The target is a winged helix-turn-helix domain-containing protein from an unclassified Arthrobacter species.

Target sequence: MNRTRTRILRVLLLEGPATCPELSSKLLLSLSATRRHLNLMASVGLIECVPARRFRASPEKVRGEAEAISAAYLGGVMPPVCPVTTE

Starting binder sequence, a 72-residue minibinder: HLSKKKRRRLKRMLREILIKYGEGFTEEDKEEFKSMSLNALFQLTIKVAKTNKENAIEIIVGLANVIIEILQ

This is the structural model for those sequences.
Amino acid sequence: MNRTRTRILRVLLLEGPATCPELSSKLLLSLSATRRHLNLMASVGLIECVPARRFRASPEKVRGEAEAISAAYLGGVMPPVCPVTTE
Amino acid sequence: HLSKKKRRRLKRMLREILIKYGEGFTEEDKEEFKSMSLNALFQLTIKVAKTNKENAIEIIVGLANVIIEILQ
Repeated sequence: MNRTRTRILRVLLLEGPATCPELSSKLLLSLSATRRHLNLMASVGLIECVPARRFRASPEKVRGEAEAISAAYLGGVMPPVCPVTTE
Repeated sequence: HLSKKKRRRLKRMLREILIKYGEGFTEEDKEEFKSMSLNALFQLTIKVAKTNKENAIEIIVGLANVIIEILQ
């Protein structure tokens, strides 16, 4: 699990949209390392670029990507299998 | 698409998320995680991410890392 990527993503989820320089400064990362991680996450659809060169993360996009990957790569879902009912 | 080594690593990552940040799992549930398929663990983690408000951010971060690992 990549610790730098985790730190960036957590900031975006908890604190809202931020620019690459803001994240680099806050997390004490180089600009180039920060940009590589942001570009990776954006390329797979986990974050998005928004106005003013900011990046935004949302739990809904992460869950939506997870559902799409399950359907496309993991052989589909068996809907009757639900190990926990919490409602 | 996924090698046996990668499947084993992804299962381990998902089990760690569920054990560390899941709530209401008994020791019997945690033992059951060991025999669950990758897709079953993935779907359970997605469901827990929707319902567990206290640890939602950490579960989402973990899930995002699993997603990236699958796509690389």

Every structure and every binding outcome described here was computed from predicted models; nothing was measured.

The first mutant carried L71K, near the end of the binder's helix 4. In the starting design, which served as the first baseline, L71 packed against V44, I69 and Y73 of the target. Here was the call for L71K: predicted binding was up. K71 still lay against V44 and I69, and it added a hydrogen bond to the backbone of V44 and a salt bridge with the target's E65. The likely reason is charge: a lysine can pair with that glutamate, and a leucine cannot. L71K was carried into the baseline.

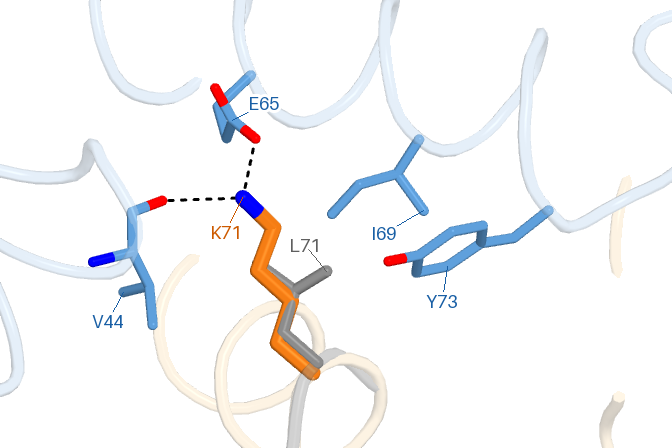
The L71K mutation, with the old side chain in gray, the new one in orange and target residues V44, E65, I69 and Y73 in blue. These views use one predicted model apiece and draw its polar contacts as dashes; the text counts only contacts that most of the models share.

The second mutant combined L38M in helix 3 with I68K in helix 4. L38 had rested on the target's L74, while I68 had packed against R5 and L46. The consequence of L38M and I68K for complex formation with the target was a large predicted loss. The model no longer placed the binder with any confidence, so there were no new contacts to read. One plausible factor is that K68 put a positive charge beside the target's R5, but the two mutations were not separated. The baseline stood.

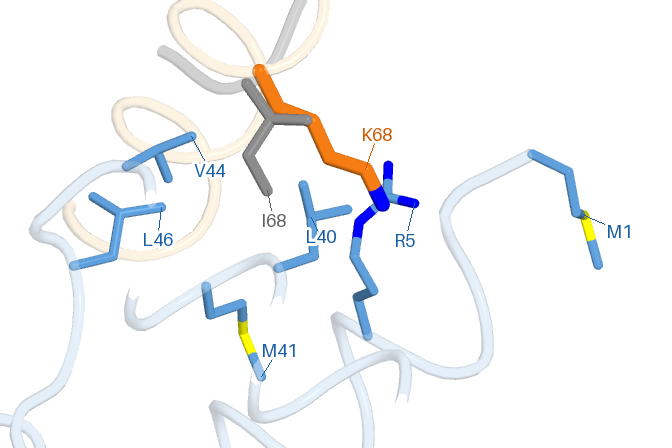
The I68K mutation, laid onto the earlier design's pose, with target residues M1, R5, L40, M41, V44 and L46.

Next came F42L in helix 3 with A64I in helix 4. F42 had packed on the target's A66, I69 and L74, and A64 on its L46. Binding to the target under F42L and A64I was predicted to be severely impaired. L42 touched A66 and S70, losing I69 and L74. I64 reached more of the target than alanine had, namely L9, L46 and V62, while the binder's N65 lost its hydrogen bond to T6. The extra bulk at position 64 may have fitted poorly, though the pair leaves this open. The baseline was unchanged.

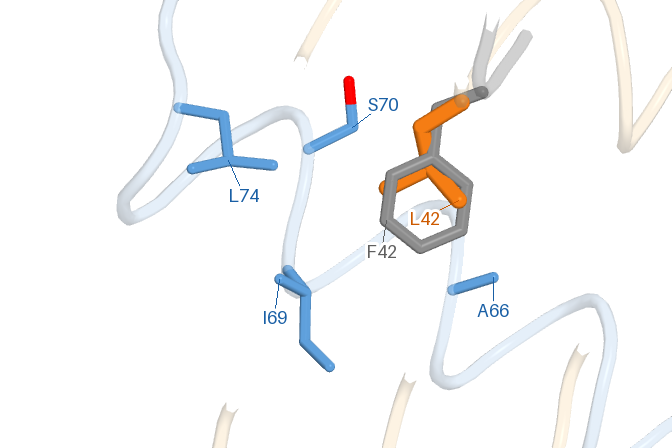
The F42L mutation, with target residues A66, I69, S70 and L74.

The following mutant joined I46F in helix 3 to I57V in helix 4. I46 had packed on A66 and E67 of the target, and I57 on L13 and L14. Should I46F and I57V be made, the prediction was that recognition of the target would deteriorate. F46 kept both of its contacts and added S70, and V57 still met both leucines. Around them, however, the binder's F42 lost A66 and I69, and K50 no longer packed on R63. The larger ring at position 46 may have crowded its neighbors. Neither mutation was kept.

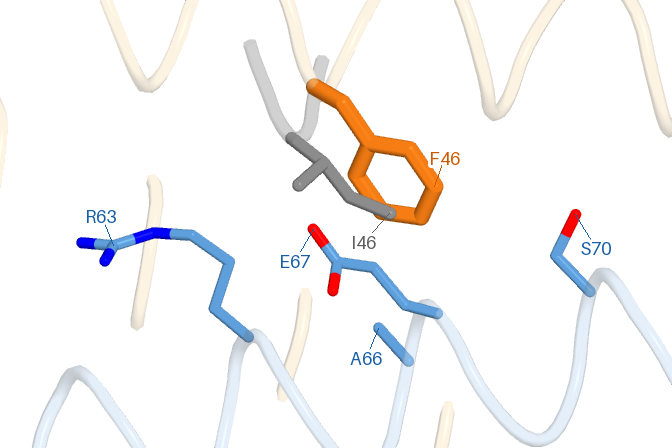
The I46F mutation, with target residues R63, A66, E67 and S70.

F42M and I60A were then tried together. F42 still packed on the target's A66, I69 and L74, and I60, in helix 4, covered L13, P59, V62 and R63. Here was the call for F42M and I60A: predicted binding was up. Yet M42 made only faint contact with A66, I69 and S70, and A60 kept just P59 and V62. The binder's L63 gained A66, while K71 stopped packing on E65. These contacts do not explain the gain, and the two mutations cannot be credited separately. Both entered the baseline.

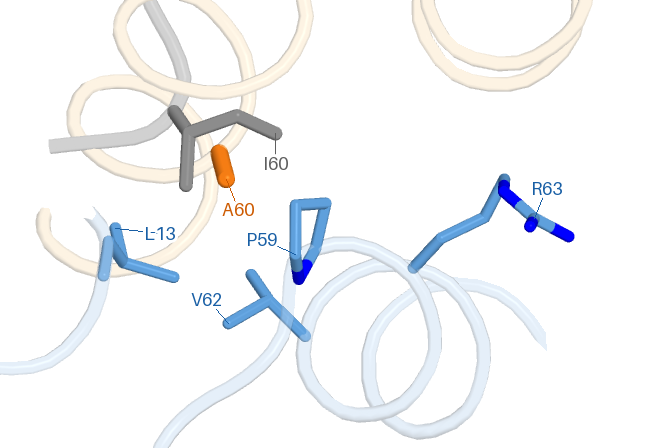
The I60A mutation, with target residues L13, P59, V62 and R63.

The next mutant held T51D, at the end of helix 3, and I57E. T51 had no steady contact with the target, whereas I57 packed on L13 and L14. The consequence of T51D and I57E for complex formation with the target was a predicted loss. D51 still touched nothing steadily, and E57 remained against both leucines. A charged side chain suits such nonpolar neighbors less well than isoleucine does, which may account for the result, although T51D was present too. The baseline stayed as it was.

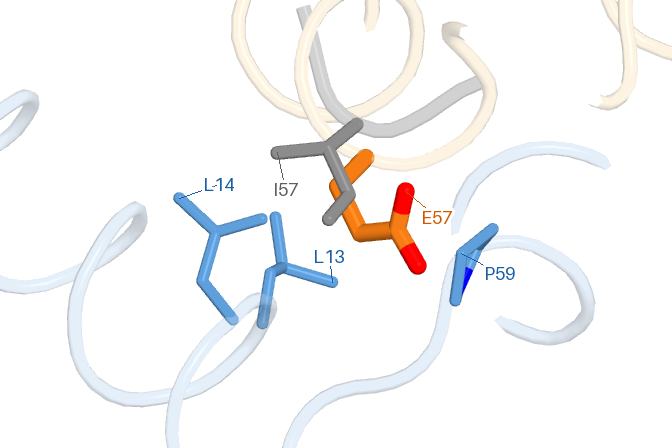
The I57E mutation, with target residues L13, L14 and P59.

N39K, in helix 3, was tested alone. N39 had hydrogen-bonded to the target's S70 and to the backbone of Y73, and it also packed on Y73. Binding to the target under N39K was predicted to be preserved, with no clear change either way. K39 gave up those hydrogen bonds and lay against L74 and G75 instead. The new packing may have roughly offset the lost polar contacts. N39 stayed in the baseline.

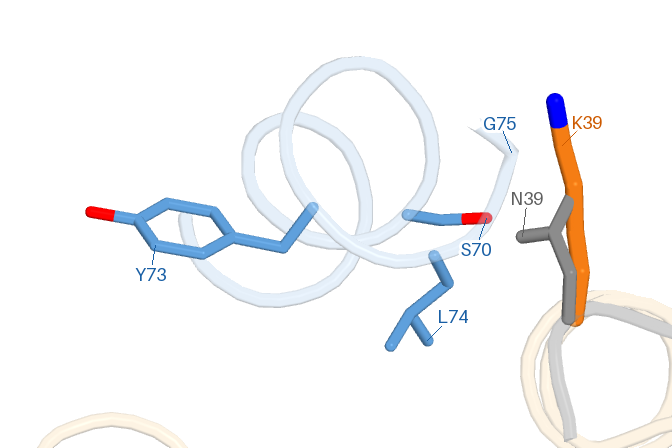
The N39K mutation, with target residues S70, Y73, L74 and G75.

Position 39 changed again in a mutant that paired N39D with I70P, close to the end of helix 4. N39 made the contacts just described, and I70 packed on the target's I69. Should N39D and I70P be made, the prediction was that recognition of the target would deteriorate sharply. D39 kept only the hydrogen bond to S70, and P70 had no steady contact. The neighboring K71 also lost its hydrogen bond to V44 and its salt bridge with E65. Proline fits poorly within a helix, which may have contributed, but the pair does not isolate it. The baseline was retained.

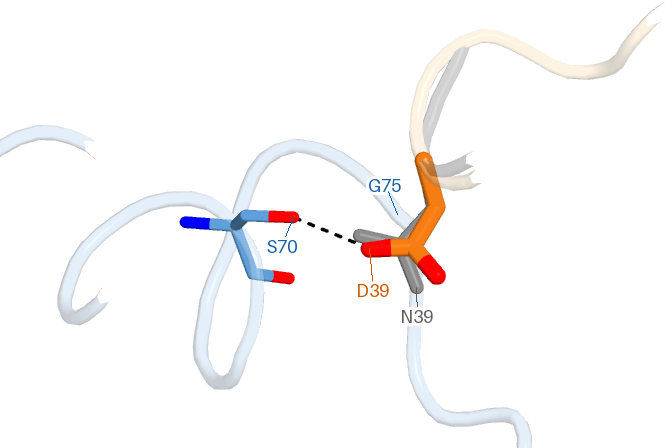
The N39D mutation, with the old binder laid onto the new pose and target residues S70 and G75.

A56E and V61I, both in helix 4, came next. A56 had packed on the target's P59, and V61 on T6 and L9. Here was the call for A56E and V61I: predicted binding was up. E56 stayed on P59 and formed a salt bridge with R63, despite sitting near the like-charged E60. I61 packed on L9, R10 and L13, giving up T6. The new charge pair and the slightly larger nonpolar side chain both suit their surroundings, but their shares are unknown. Both joined the baseline.

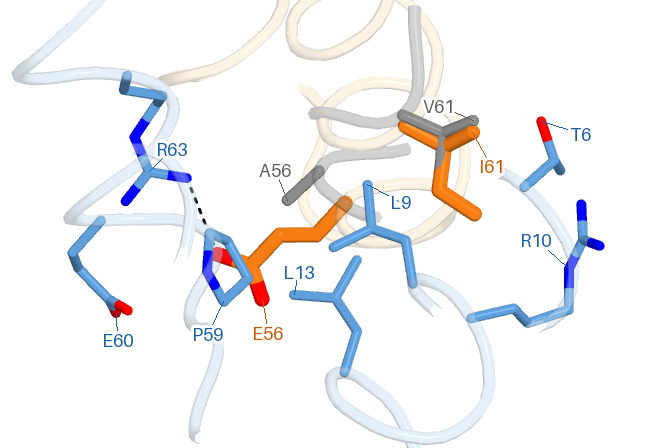
The V61I and A56E mutations, with target residues T6, L9, R10, L13, P59, E60 and R63.

I57W was a single mutation at a position already seen. I57 packed on the target's L13 and L14. The consequence of I57W for complex formation with the target was a large predicted loss. W57 touched only L14, even though the binder's N65 gained a hydrogen bond to T6. Tryptophan is much larger than isoleucine and was probably too bulky for this spot. I57 was kept.

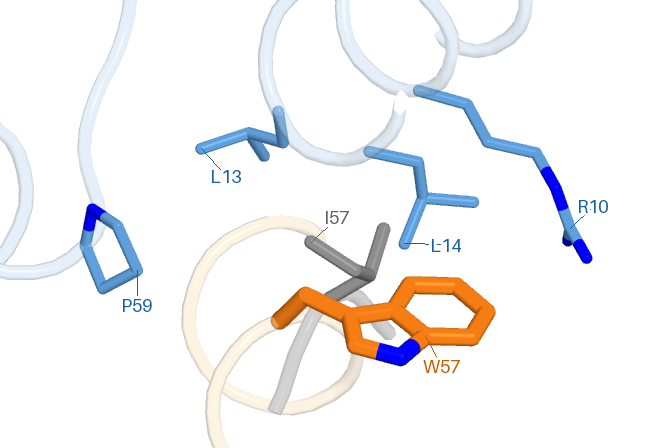
The I57W mutation, with target residues R10, L13, L14 and P59.

A60L and I67K followed, both in helix 4. A60 packed on the target's P59, and I67 on L46, E65, A66 and I69. Binding to the target under A60L and I67K was predicted to be severely impaired. L60 gained V62 and R63. K67 formed a salt bridge with E65 and a hydrogen bond to the backbone of V44, but lost A66 and I69. Elsewhere, A49 lost R63, E56 lost P59, and K71 lost its hydrogen bond to V44. Charge placed at a largely nonpolar contact may have cost more than the salt bridge returned. The baseline did not change.

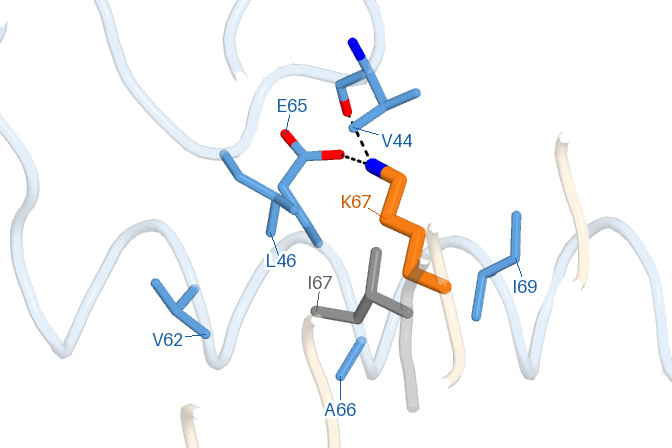
The I67K mutation, with target residues V44, L46, V62, E65, A66 and I69.

The next mutant brought back I68K, now with E56S. E56 held its salt bridge with the target's R63 and its contact with P59, and I68 packed on R5 and L46. Should E56S and I68K be made, the prediction was that recognition of the target would deteriorate sharply. Again the binder had no reliable placement, so contacts could not be compared. Serine cannot replace the charge of E56, and K68 would again bring positive charge near R5; either could have contributed. The baseline kept E56 and I68.

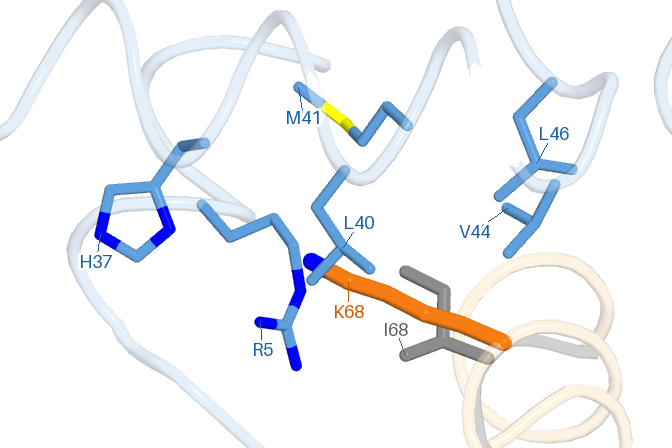
The I68K mutation, laid onto the earlier design's pose, with target residues R5, H37, L40, M41, V44 and L46.

Q43R, in helix 3, was made alone. Q43 hydrogen-bonded to the target's S70. Here was the call for Q43R: predicted binding was flat. R43 dropped that hydrogen bond and packed on L74. One contact may simply have stood in for the other. Q43 remained in the baseline.

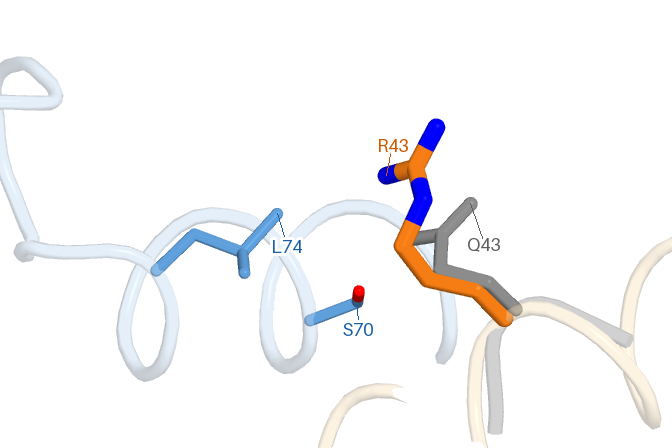
The Q43R mutation, with target residues S70 and L74.

K71E reversed the charge at position 71. K71 packed on the target's V44 and I69, hydrogen-bonded to the backbone of V44 and formed a salt bridge with E65. The consequence of K71E for complex formation with the target was a predicted loss. E71 still packed on V44 and I69, but now faced E65 with a like charge, and the binder's N65 lost M1. Repulsion in place of attraction is the likely reason. K71 was kept.

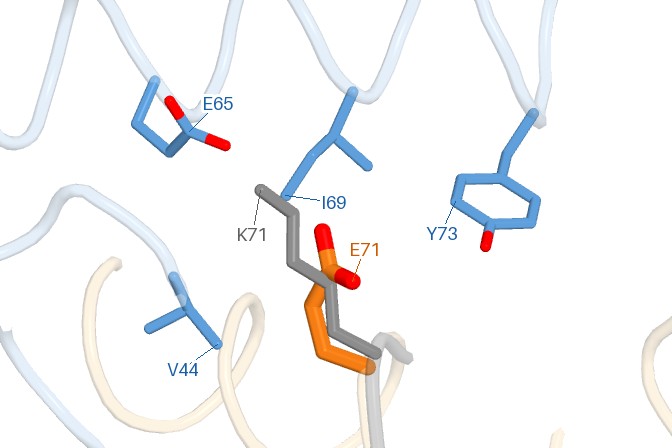
The K71E mutation, with target residues V44, E65, I69 and Y73.

M42L was another single mutation. M42 packed on the target's L74. Binding to the target under M42L was predicted to be preserved, with no clear change. L42 touched S70 instead, and the binder's I67 picked up V62. The two side chains are similar in size and both nonpolar, which may be why the swap mattered little. M42 stayed.

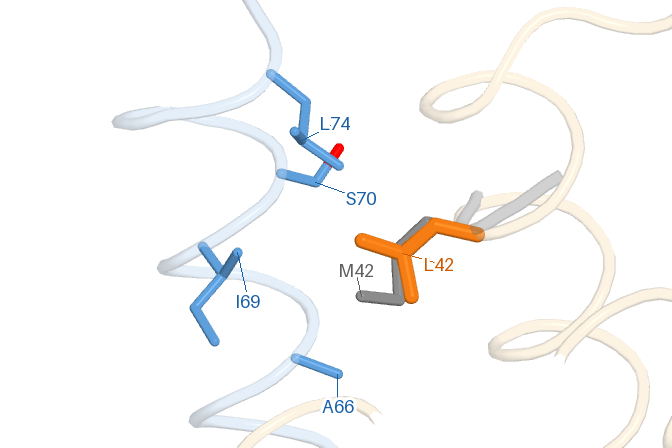
The M42L mutation, with target residues A66, I69, S70 and L74.

Q43N and I67W were tested together. Q43 hydrogen-bonded to the target's S70, and I67 packed on L46, E65, A66 and I69. Should Q43N and I67W be made, the prediction was that recognition of the target would deteriorate sharply. N43 kept its hydrogen bond. W67 gained V44 but lost A66, while K71 lost both its hydrogen bond to V44 and its salt bridge with E65. The bulk of tryptophan may have displaced K71, though the pair was not split. The baseline again stood.

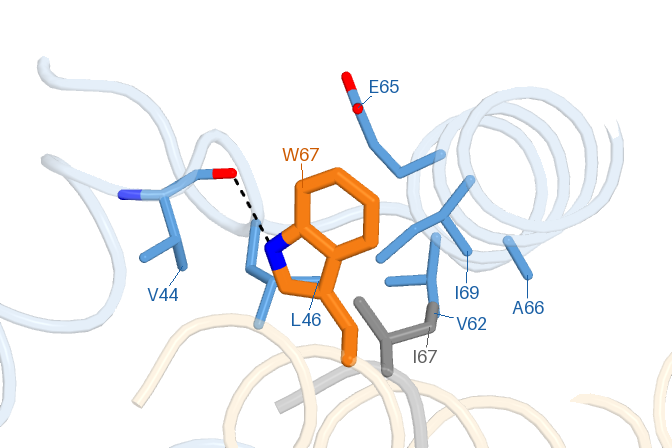
The I67W mutation, with target residues V44, L46, V62, E65, A66 and I69.

The overall best design was therefore the baseline carrying L71K, F42M, I60A, A56E and V61I. Its predicted binding was far better than that of the starting design.

Best binder sequence: HLSKKKRRRLKRMLREILIKYGEGFTEEDKEEFKSMSLNALMQLTIKVAKTNKENEIEIAIGLANVIIEIKQ

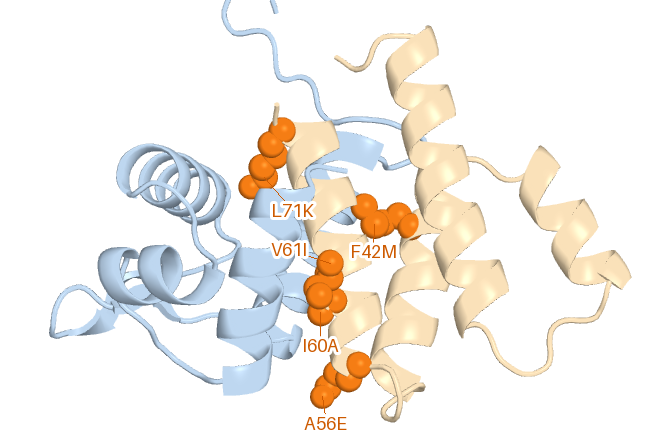
The whole final complex, with the target in pale blue, the binder in pale orange and the side chains that differ from the start as orange spheres.

What the predictions favored was a mostly nonpolar helix 4 with charges placed only where the target could answer them. Position 71 gave the clearest lesson: lysine, facing the target's E65, did better than either leucine or glutamate. Position 57 favored isoleucine against L13 and L14. Tryptophan alone was much worse there, and valine and glutamate also fell short, though each had a partner mutation. Isoleucine looked best at 67, near L46, A66 and I69, and at 68, near R5 and L46, but every replacement at those two positions was tested in a pair.

Other preferences are less certain. Glutamate at 56, near R63, and isoleucine at 61, near L9 and L13, arrived together, as did methionine at 42 and alanine at 60. Leucine served about as well as methionine at 42. In helix 3, the hydrogen bonds to S70 seemed replaceable, since N39K and Q43R each changed little. The predictions advise against tryptophan at 57 and a negative charge facing E65. They also urge caution with lysine at 67 or 68, tryptophan at 67, added bulk at 60 or 64, and proline at 70, all of which appeared only in losing pairs.